Reading a minibinder's interface with 3-ketoacyl-ACP reductase

A lone aspartate stands out on this face of 3-ketoacyl-ACP reductase from Actinomycetes, amid several arginines and a stretch of valine-rich strand. Every structure and binding outcome here comes from computation, not measurement.

The target is: MDVVVHAAGVMTLAPLVDTDLDALDRMHRTNIRGTFVVDQQAARRLREGGAIINFSSSVLSLSLPGYSAYAATKGAVEAMTLILARELRGRDITVNAVAPGPTATDLFLKGKDEEAVERIAAQAPLERLGTPKDIAEVISFLAGPARWVNGQVVRANGGIV

The 63-residue starting binder is: MRRIIQNAPVRIRDGKVYADIYDIESDEEREVEVPLDGDVEVLHPEYDEEDGVYNAVLLIRER

Predicted structure:
């Protein structure tokens, strides 16, 4: 089975009016163009029974100040995902995106004190941060047994949205 | 045989090629020397001057 997975992209946060345009361009190049190029190669090369799994973010549903540039790139990823699923009609290839919520990684935890982490964790009804294993389980499900899940954005976020 | 296609940063260090491979089973990245035990093909390398790496597509064949 052929599997295509895109890792998380680059994120720079600032209010729209203050966003450094070089940082914007970097997010576009990595998150949008990077996804497009990998999906293009995947569409050319994948065998039947394959899976394409892109990375979005639950932040798209949170409308947080400072996220407009990052969220726009993830909106582009979601749009590409939905359209590519339709374009691969007849190829027996699934195309989905995972939209993680706050996940306990070294990058996420950097610069946050215990109280900030607890506040973020409390936002989800499951009352914790996700873990890399939580996300990996969703990816493995989409990459293997989940053949009827196609053209979807799957939020994996403990219920925060 | 499973094939994995992914984005990866690729760098040259000490005359050898290294890539940051995303692992589906753990949702983590790790640096590996290319080629790996499995076949690895580097596609569409594009140099990124700001980060000093090539952004590339990897085709990984697991044995």
């Amino acid at each position: 089975m052929d599997v295509v997975v895109h890792a998380a992209g680059v994120m720079t946060l600032a209010p729209l009016v203050d966003t450094d345009l070089d940082a914007l361009d970097r997010m576009h190049r990595t998150n949008i163009r990077g996804t497009f190029v990998v999906d293009q190669q995947a569409a050319r090369r994948l065998r039947e029974g394959g899976a394409i799994i892109n990375f979005s973010s639950s932040v798209l549903s949170l409308s947080l100040p400072g996220y407009s540039a990052y969220a726009a790139t993830k909106g582009a990823v979601e749009a590409m995902t939905l359209i590519l699923a339709r374009e691969l009609r007849g190829r027996d290839i699934t195309v989905n995106a995972v939209a993680p919520g706050p996940t306990a990684t070294d990058l996420f935890l950097k610069g946050k004190d215990e109280e900030a982490v607890e506040r973020i964790a409390a936002q989800a009804p499951l009352e914790r941060l996700g873990t890399p294993k939580d996300i990996a389980e969703v990816i493995s499900f989409l990459a293997g047994p989940a053949r009827w899940v196609n053209g979807q954005v799957v939020r994996a976020n403990g219920g925060i949205v | 045989m499973r094939r994995i296609i992914q984005n990866a940063p690729v760098r040259i260090r000490d005359g050898k090629v290294y890539a940051d491979i995303y692992d589906i089973e753990s949702d983590e990245e790790r640096e590996v020397e290319v080629p790996l035990d499995g076949d690895v093909e580097v596609l569409h390398p594009e140099y990124d001057e700001e980060d000093g790496v090539y952004n590339a597509v990897l085709l990984i064949r697991e044995r």

Each round mutates the current lead, the best design so far, and is compared with it.

1. What do I5Y and Q6Y do in the binder's first strand? They are predicted to weaken binding greatly. Ile5 pairs backbones with target Val3 and Val5 and rests against Val4, while Gln6 only grazes the target. The variant has no reliable pose, perhaps because two large rings crowd the paired strands.

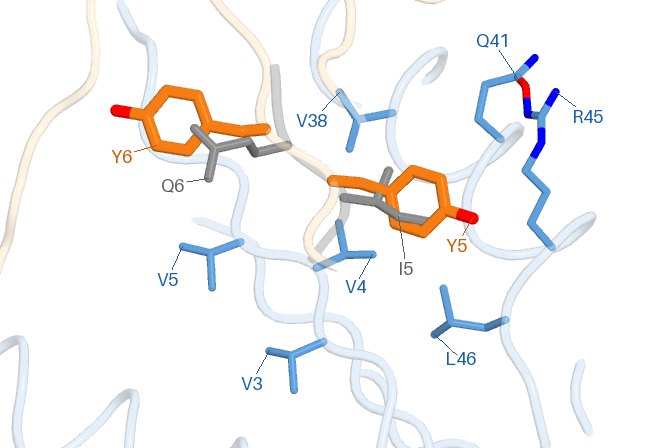
I5Y and Q6Y beside target Val3, Val4 and Val5, with old side chains gray, new ones orange and target residues blue. Here and below, any dashes link polar atoms that lie close in one sampled model; only those that persist from model to model count as bonds in the text.

2. How does the binder fare with Q6D and Y47D? It is predicted to bind far worse, with no dependable placement. Binder Gln6 skims target Val5 and Val38, and Tyr47 skims Arg29. Such light contacts explain little, though aspartate generally sits poorly in strands.

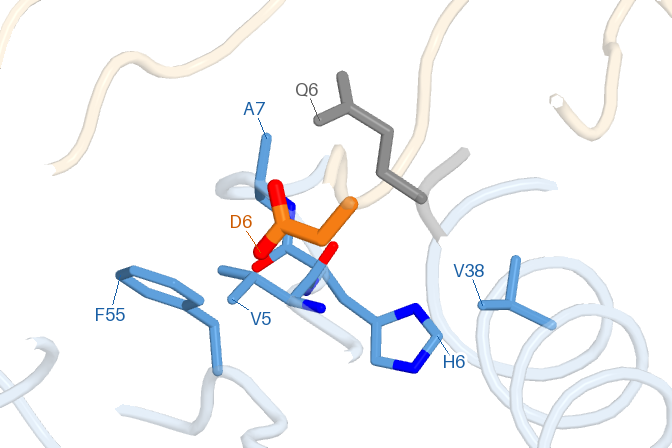
Q6D, overlaid on the earlier pose, near target Val5 and Val38.

3. What follows from R2E and I4N? The pair is expected to hurt badly. Binder Arg2 lies against target Val3, which Ile4 also brushes. Reversing a charge near target Asp2 or losing a strand-favoring isoleucine could explain why the model cannot settle on a complex.

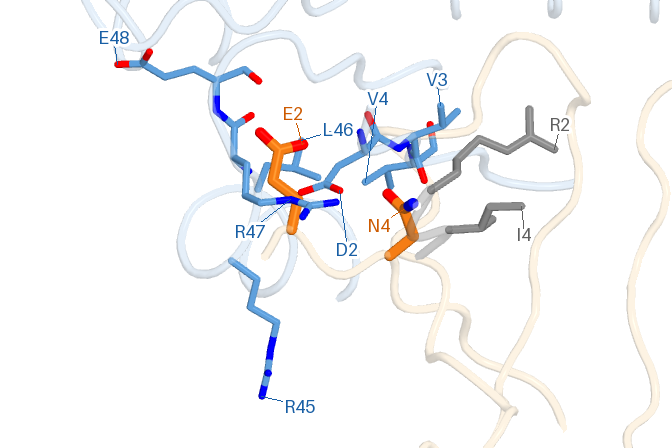
R2E and I4N, overlaid on the earlier pose, near target Asp2 and Val3.

4. And I4D with L43E, in the first and fourth strands? This is a much poorer predicted binder. Leu43 leans on target Arg45, and Ile4 lies just within reach of Val3. Glutamate could in principle pair with that arginine, but no trustworthy pose emerges with both hydrophobic side chains made acidic.

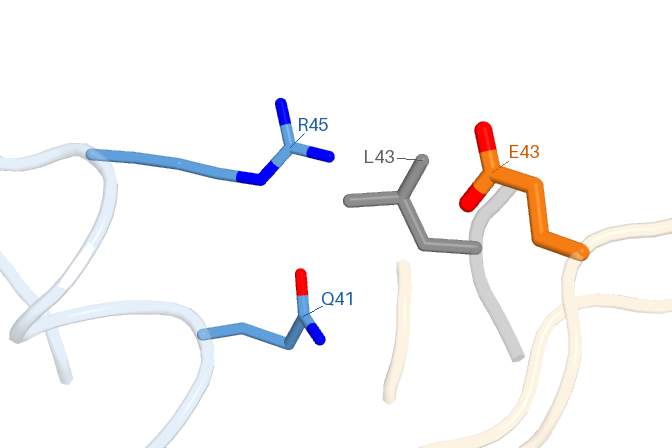
L43E, overlaid on the earlier pose, near target Gln41 and Arg45.

5. What is the effect of R3I and I24V? They are predicted to be deleterious, leaving the pose uncertain. Binder Arg3 forms a salt bridge with target Asp2 and a hydrogen bond to the Arg45 backbone, neither of which an isoleucine side chain can make. Ile24, in a loop, covers target Val3, Val5 and Ile139, and valine has less reach. Either loss could be responsible.

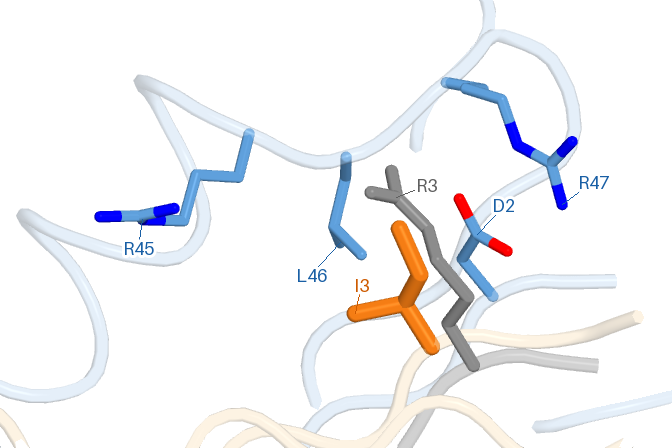
R3I beside target Asp2, Arg45 and Arg47.

6. What about E25K and E50P, both in loops? They are predicted to strengthen binding, and both enter the current lead. Lys25 grazes target Ala136 just as glutamate did. Pro50 has no steady contact, and the salt bridges from binder Glu50 and Asp51 to target Arg26 disappear. Meanwhile, binder Asn7 gains a hydrogen bond with target His6, Pro9 meets Ala8, and Glu46 meets Val37. The benefit may come from a subtly reseated binder, but neither mutation is isolated.

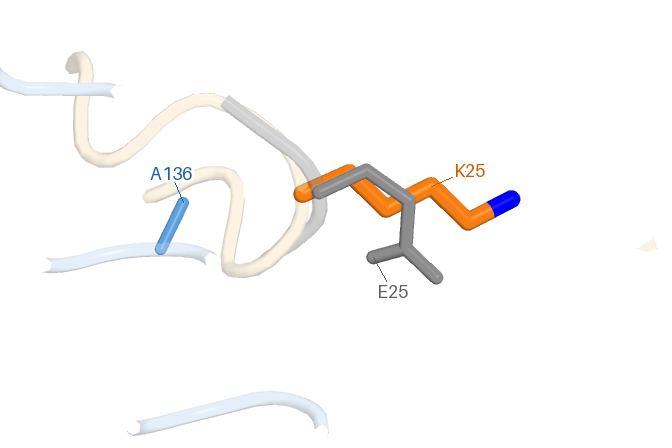
E25K near target Ala136.

7. How do Y22F and E46F change matters? The variant is predicted to bind far worse and cannot be placed reliably. Tyr22, on the binder's second strand, nestles against target Val5, Ala7, Phe55 and Ile139. Phenylalanine keeps that ring but drops the hydroxyl. E46F removes a salt bridge to target Arg33, the more obvious chemical loss, though not a demonstrated cause.

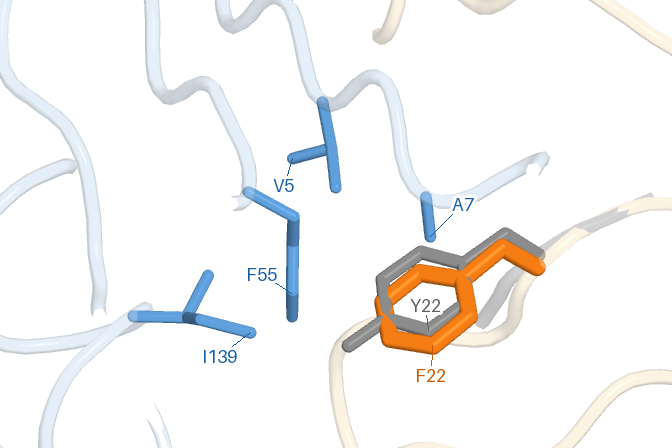
Y22F beside target Val5, Ala7, Phe55 and Ile139.

8. What happens with Q6V and I24V? They are expected to hurt considerably, and no convincing complex forms. In the current lead, Gln6 rests on target Val5, and Ile24 spans Val5 and Ile139. Both mutations shorten side chains over this hydrophobic patch. I24V also features in round 5, making it a suspect, but it is never tested alone.

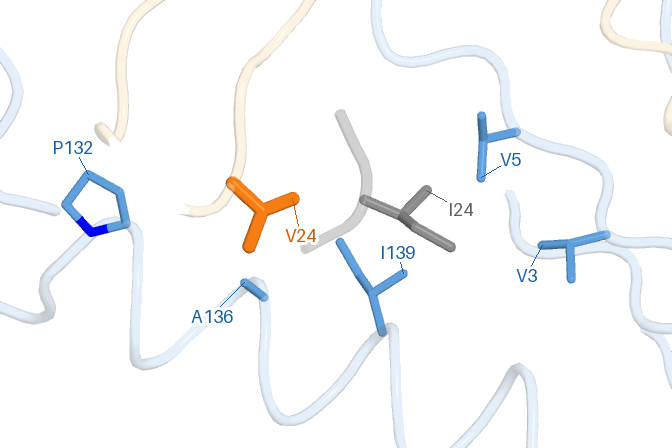
I24V, overlaid on the earlier pose, near target Val5 and Ile139.

9. Where do E29D and L43Q take the design? They are predicted to weaken binding sharply, leaving its placement in doubt. Glu29, on the binder's third strand, only just reaches target Ala8. Glutamine, like glutamate in round 4, puts a polar group where Leu43 lies along target Arg45. That arginine's hydrocarbon stem may prefer a nonpolar neighbor.

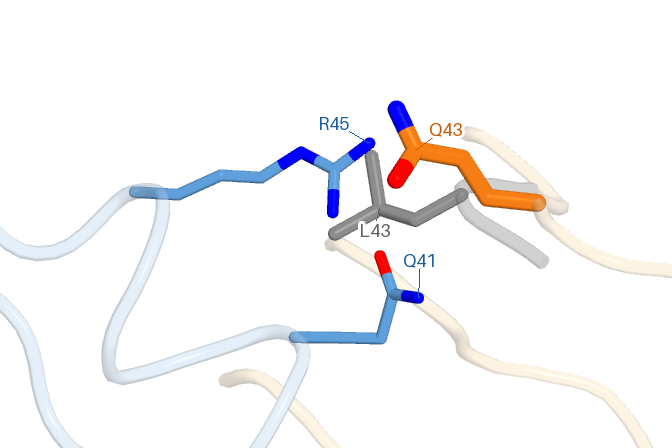
L43Q, overlaid on the earlier pose, near target Gln41 and Arg45.

10. What comes of I5V and H44V? The result is a far poorer predicted binder without a credible pose. Valine can make the same backbone bonds as Ile5 but offers target Val4 less surface. H44V removes the ring that lies against target Gln41. Thinner packing at either spot might be the cause.

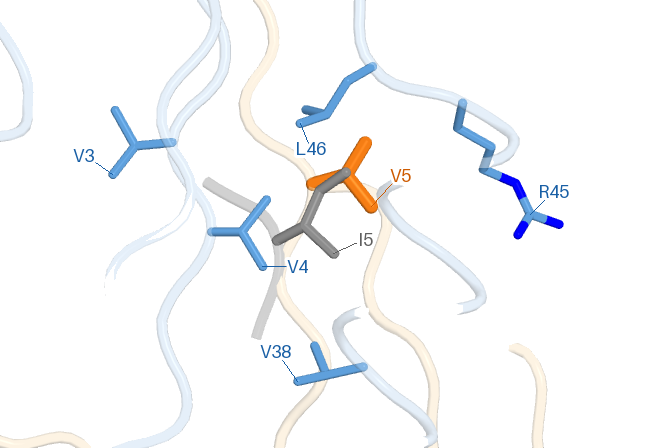
I5V, overlaid on the earlier pose, near target Val3 and Val4.

11. How do R3K and Y54A play out? Together they are predicted to be strongly deleterious, and the pose is unresolved. Lysine keeps the charge that binder Arg3 presents to target Asp2 but lacks arginine's flat, multiply hydrogen-bonding tip. Alanine strips the fifth strand of a ring that leans on target Arg29. Their effects cannot be separated.

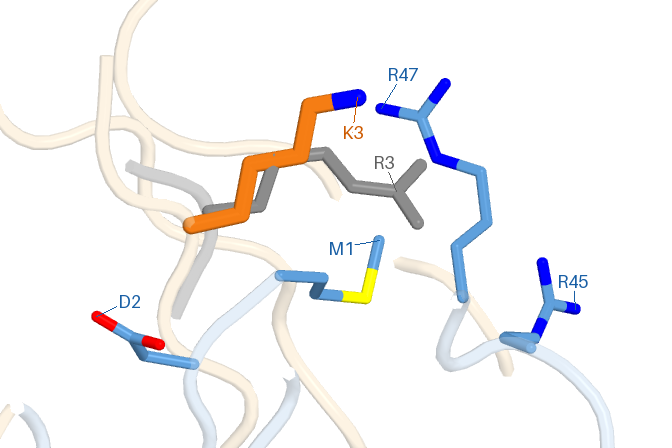
R3K beside target Met1, Asp2, Arg45 and Arg47.

12. What does L43W do? It is expected to hurt severely. Leucine's contact with target Arg45 gives way to a complex the model cannot position with confidence. Tryptophan can stack on arginine, but its bulk may be hard to accommodate in this sequence.

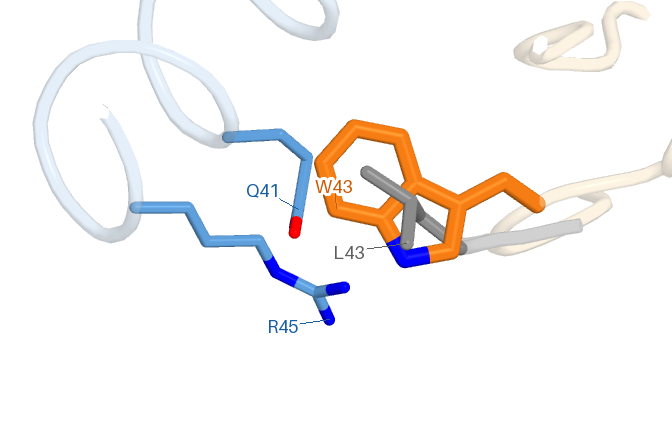
L43W near target Gln41 and Arg45.

13. And L43W together with L59M? The pair is predicted to be beneficial, and both are carried forward. Trp43 lies against target Arg45 and adds a backbone hydrogen bond with it. Binder Ile5 gains contacts with target Asp2 and Leu46, and His44 picks up Val37 as Glu46 loses it. Position 59, on the fifth strand, has no steady target contact before or after, yet L59M is the only difference from round 12. Flexible methionine may make room for the tryptophan within the binder.

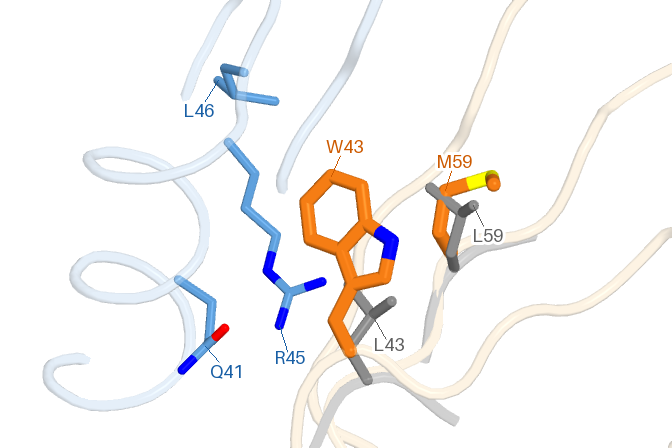
L43W and L59M, with target Gln41, Arg45 and Leu46.

14. What do N7Q and D27T bring? They are predicted to weaken binding substantially. Gln7 still touches target His6 and Val38 but loses asparagine's hydrogen bonds with His6 and the Gly34 backbone, perhaps because it is too long. Thr27, on the third strand, keeps target Pro132 and Ala136 but loses Ile135. Binder Ile4, Gln6 and Tyr22 also lose contact with target Val3, Val5 and Phe55, respectively, suggesting a wider loosening.

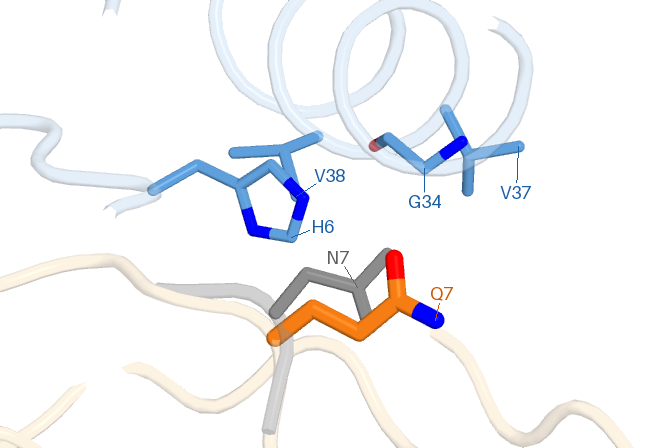
N7Q beside target His6, Gly34 and Val38.

15. How does P45A, in the fourth strand, affect the design? It is expected to help, and it joins the current lead. Neither proline nor alanine steadily touches the target, but binder Asp51 gains a salt bridge to target Arg29. Alanine restores a backbone NH and frees the backbone's rotation, which may let the strand and following loop settle better.

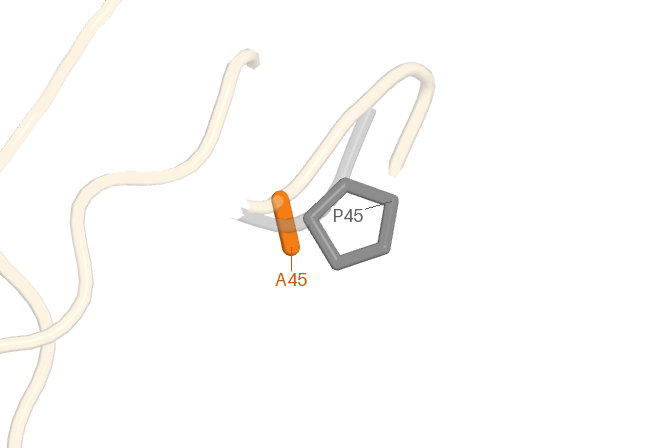
P45A, with no target residue close enough to draw.

16. What is the effect of R2V, at the start of the first strand? The binder is predicted to bind much worse, with no reliable pose. Arg2 rests on target Val3, a contact that hardly explains so large a change. Both mutations tried here remove length and positive charge, so either property may matter.

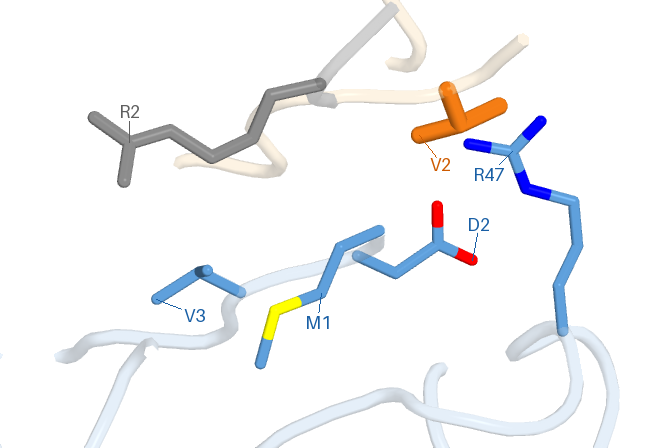
R2V, overlaid on the earlier pose, near target Asp2 and Val3.

The best design comes from round 15 and carries E25K, L43W, P45A, E50P and L59M. It has a confidently modelled interface and is predicted to bind far better than the start.

Its sequence is: MRRIIQNAPVRIRDGKVYADIYDIKSDEEREVEVPLDGDVEVWHAEYDEPDGVYNAVLMIRER

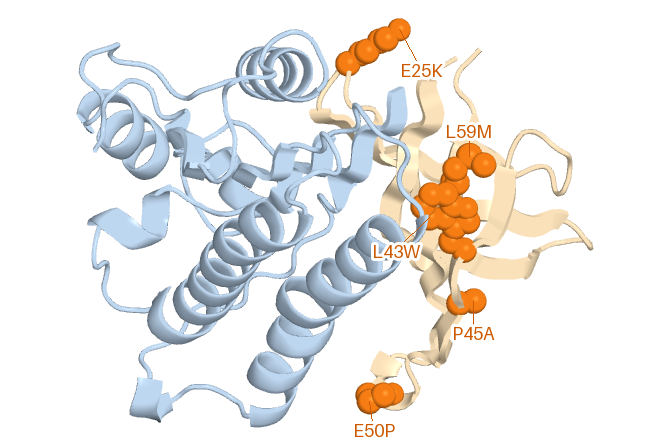
The final complex, with target pale blue, binder pale orange and mutated side chains as orange spheres.

The predictions favor a first binder strand that pairs backbones with target Met1, Val3 and Val5. Along it, they favor Arg2 against Val3, Arg3 bridging to Asp2, hydrophobic Ile5 against Val4 and Leu46, and the short amide of Asn7 near His6 and Gly34. Binder Tyr22 and Ile24 supply a ring and a branched side chain for the patch of target Val5, Ala7, Phe55 and Ile139, with Asp27 resting against Pro132, Ile135 and Ala136.

Along the target's arginine-bearing helix, the favored design sets Trp43 against Arg45, supported by Met59, and His44 and Val57 against Val37 and Gln41. Acidic binder residues meet the other arginines: Glu46 pairs with Arg33, Asp48 with Arg29, and Asp51 with Arg26 and Arg29. Alanine is preferred to proline at binder position 45.

The predictions argue against replacing binder Arg2 or installing Trp43 without Met59. More tentatively, since these mutations come in pairs, they disfavor other changes to the first strand, a shorter side chain at 24, a polar one at 43 and loss of the acid at 46.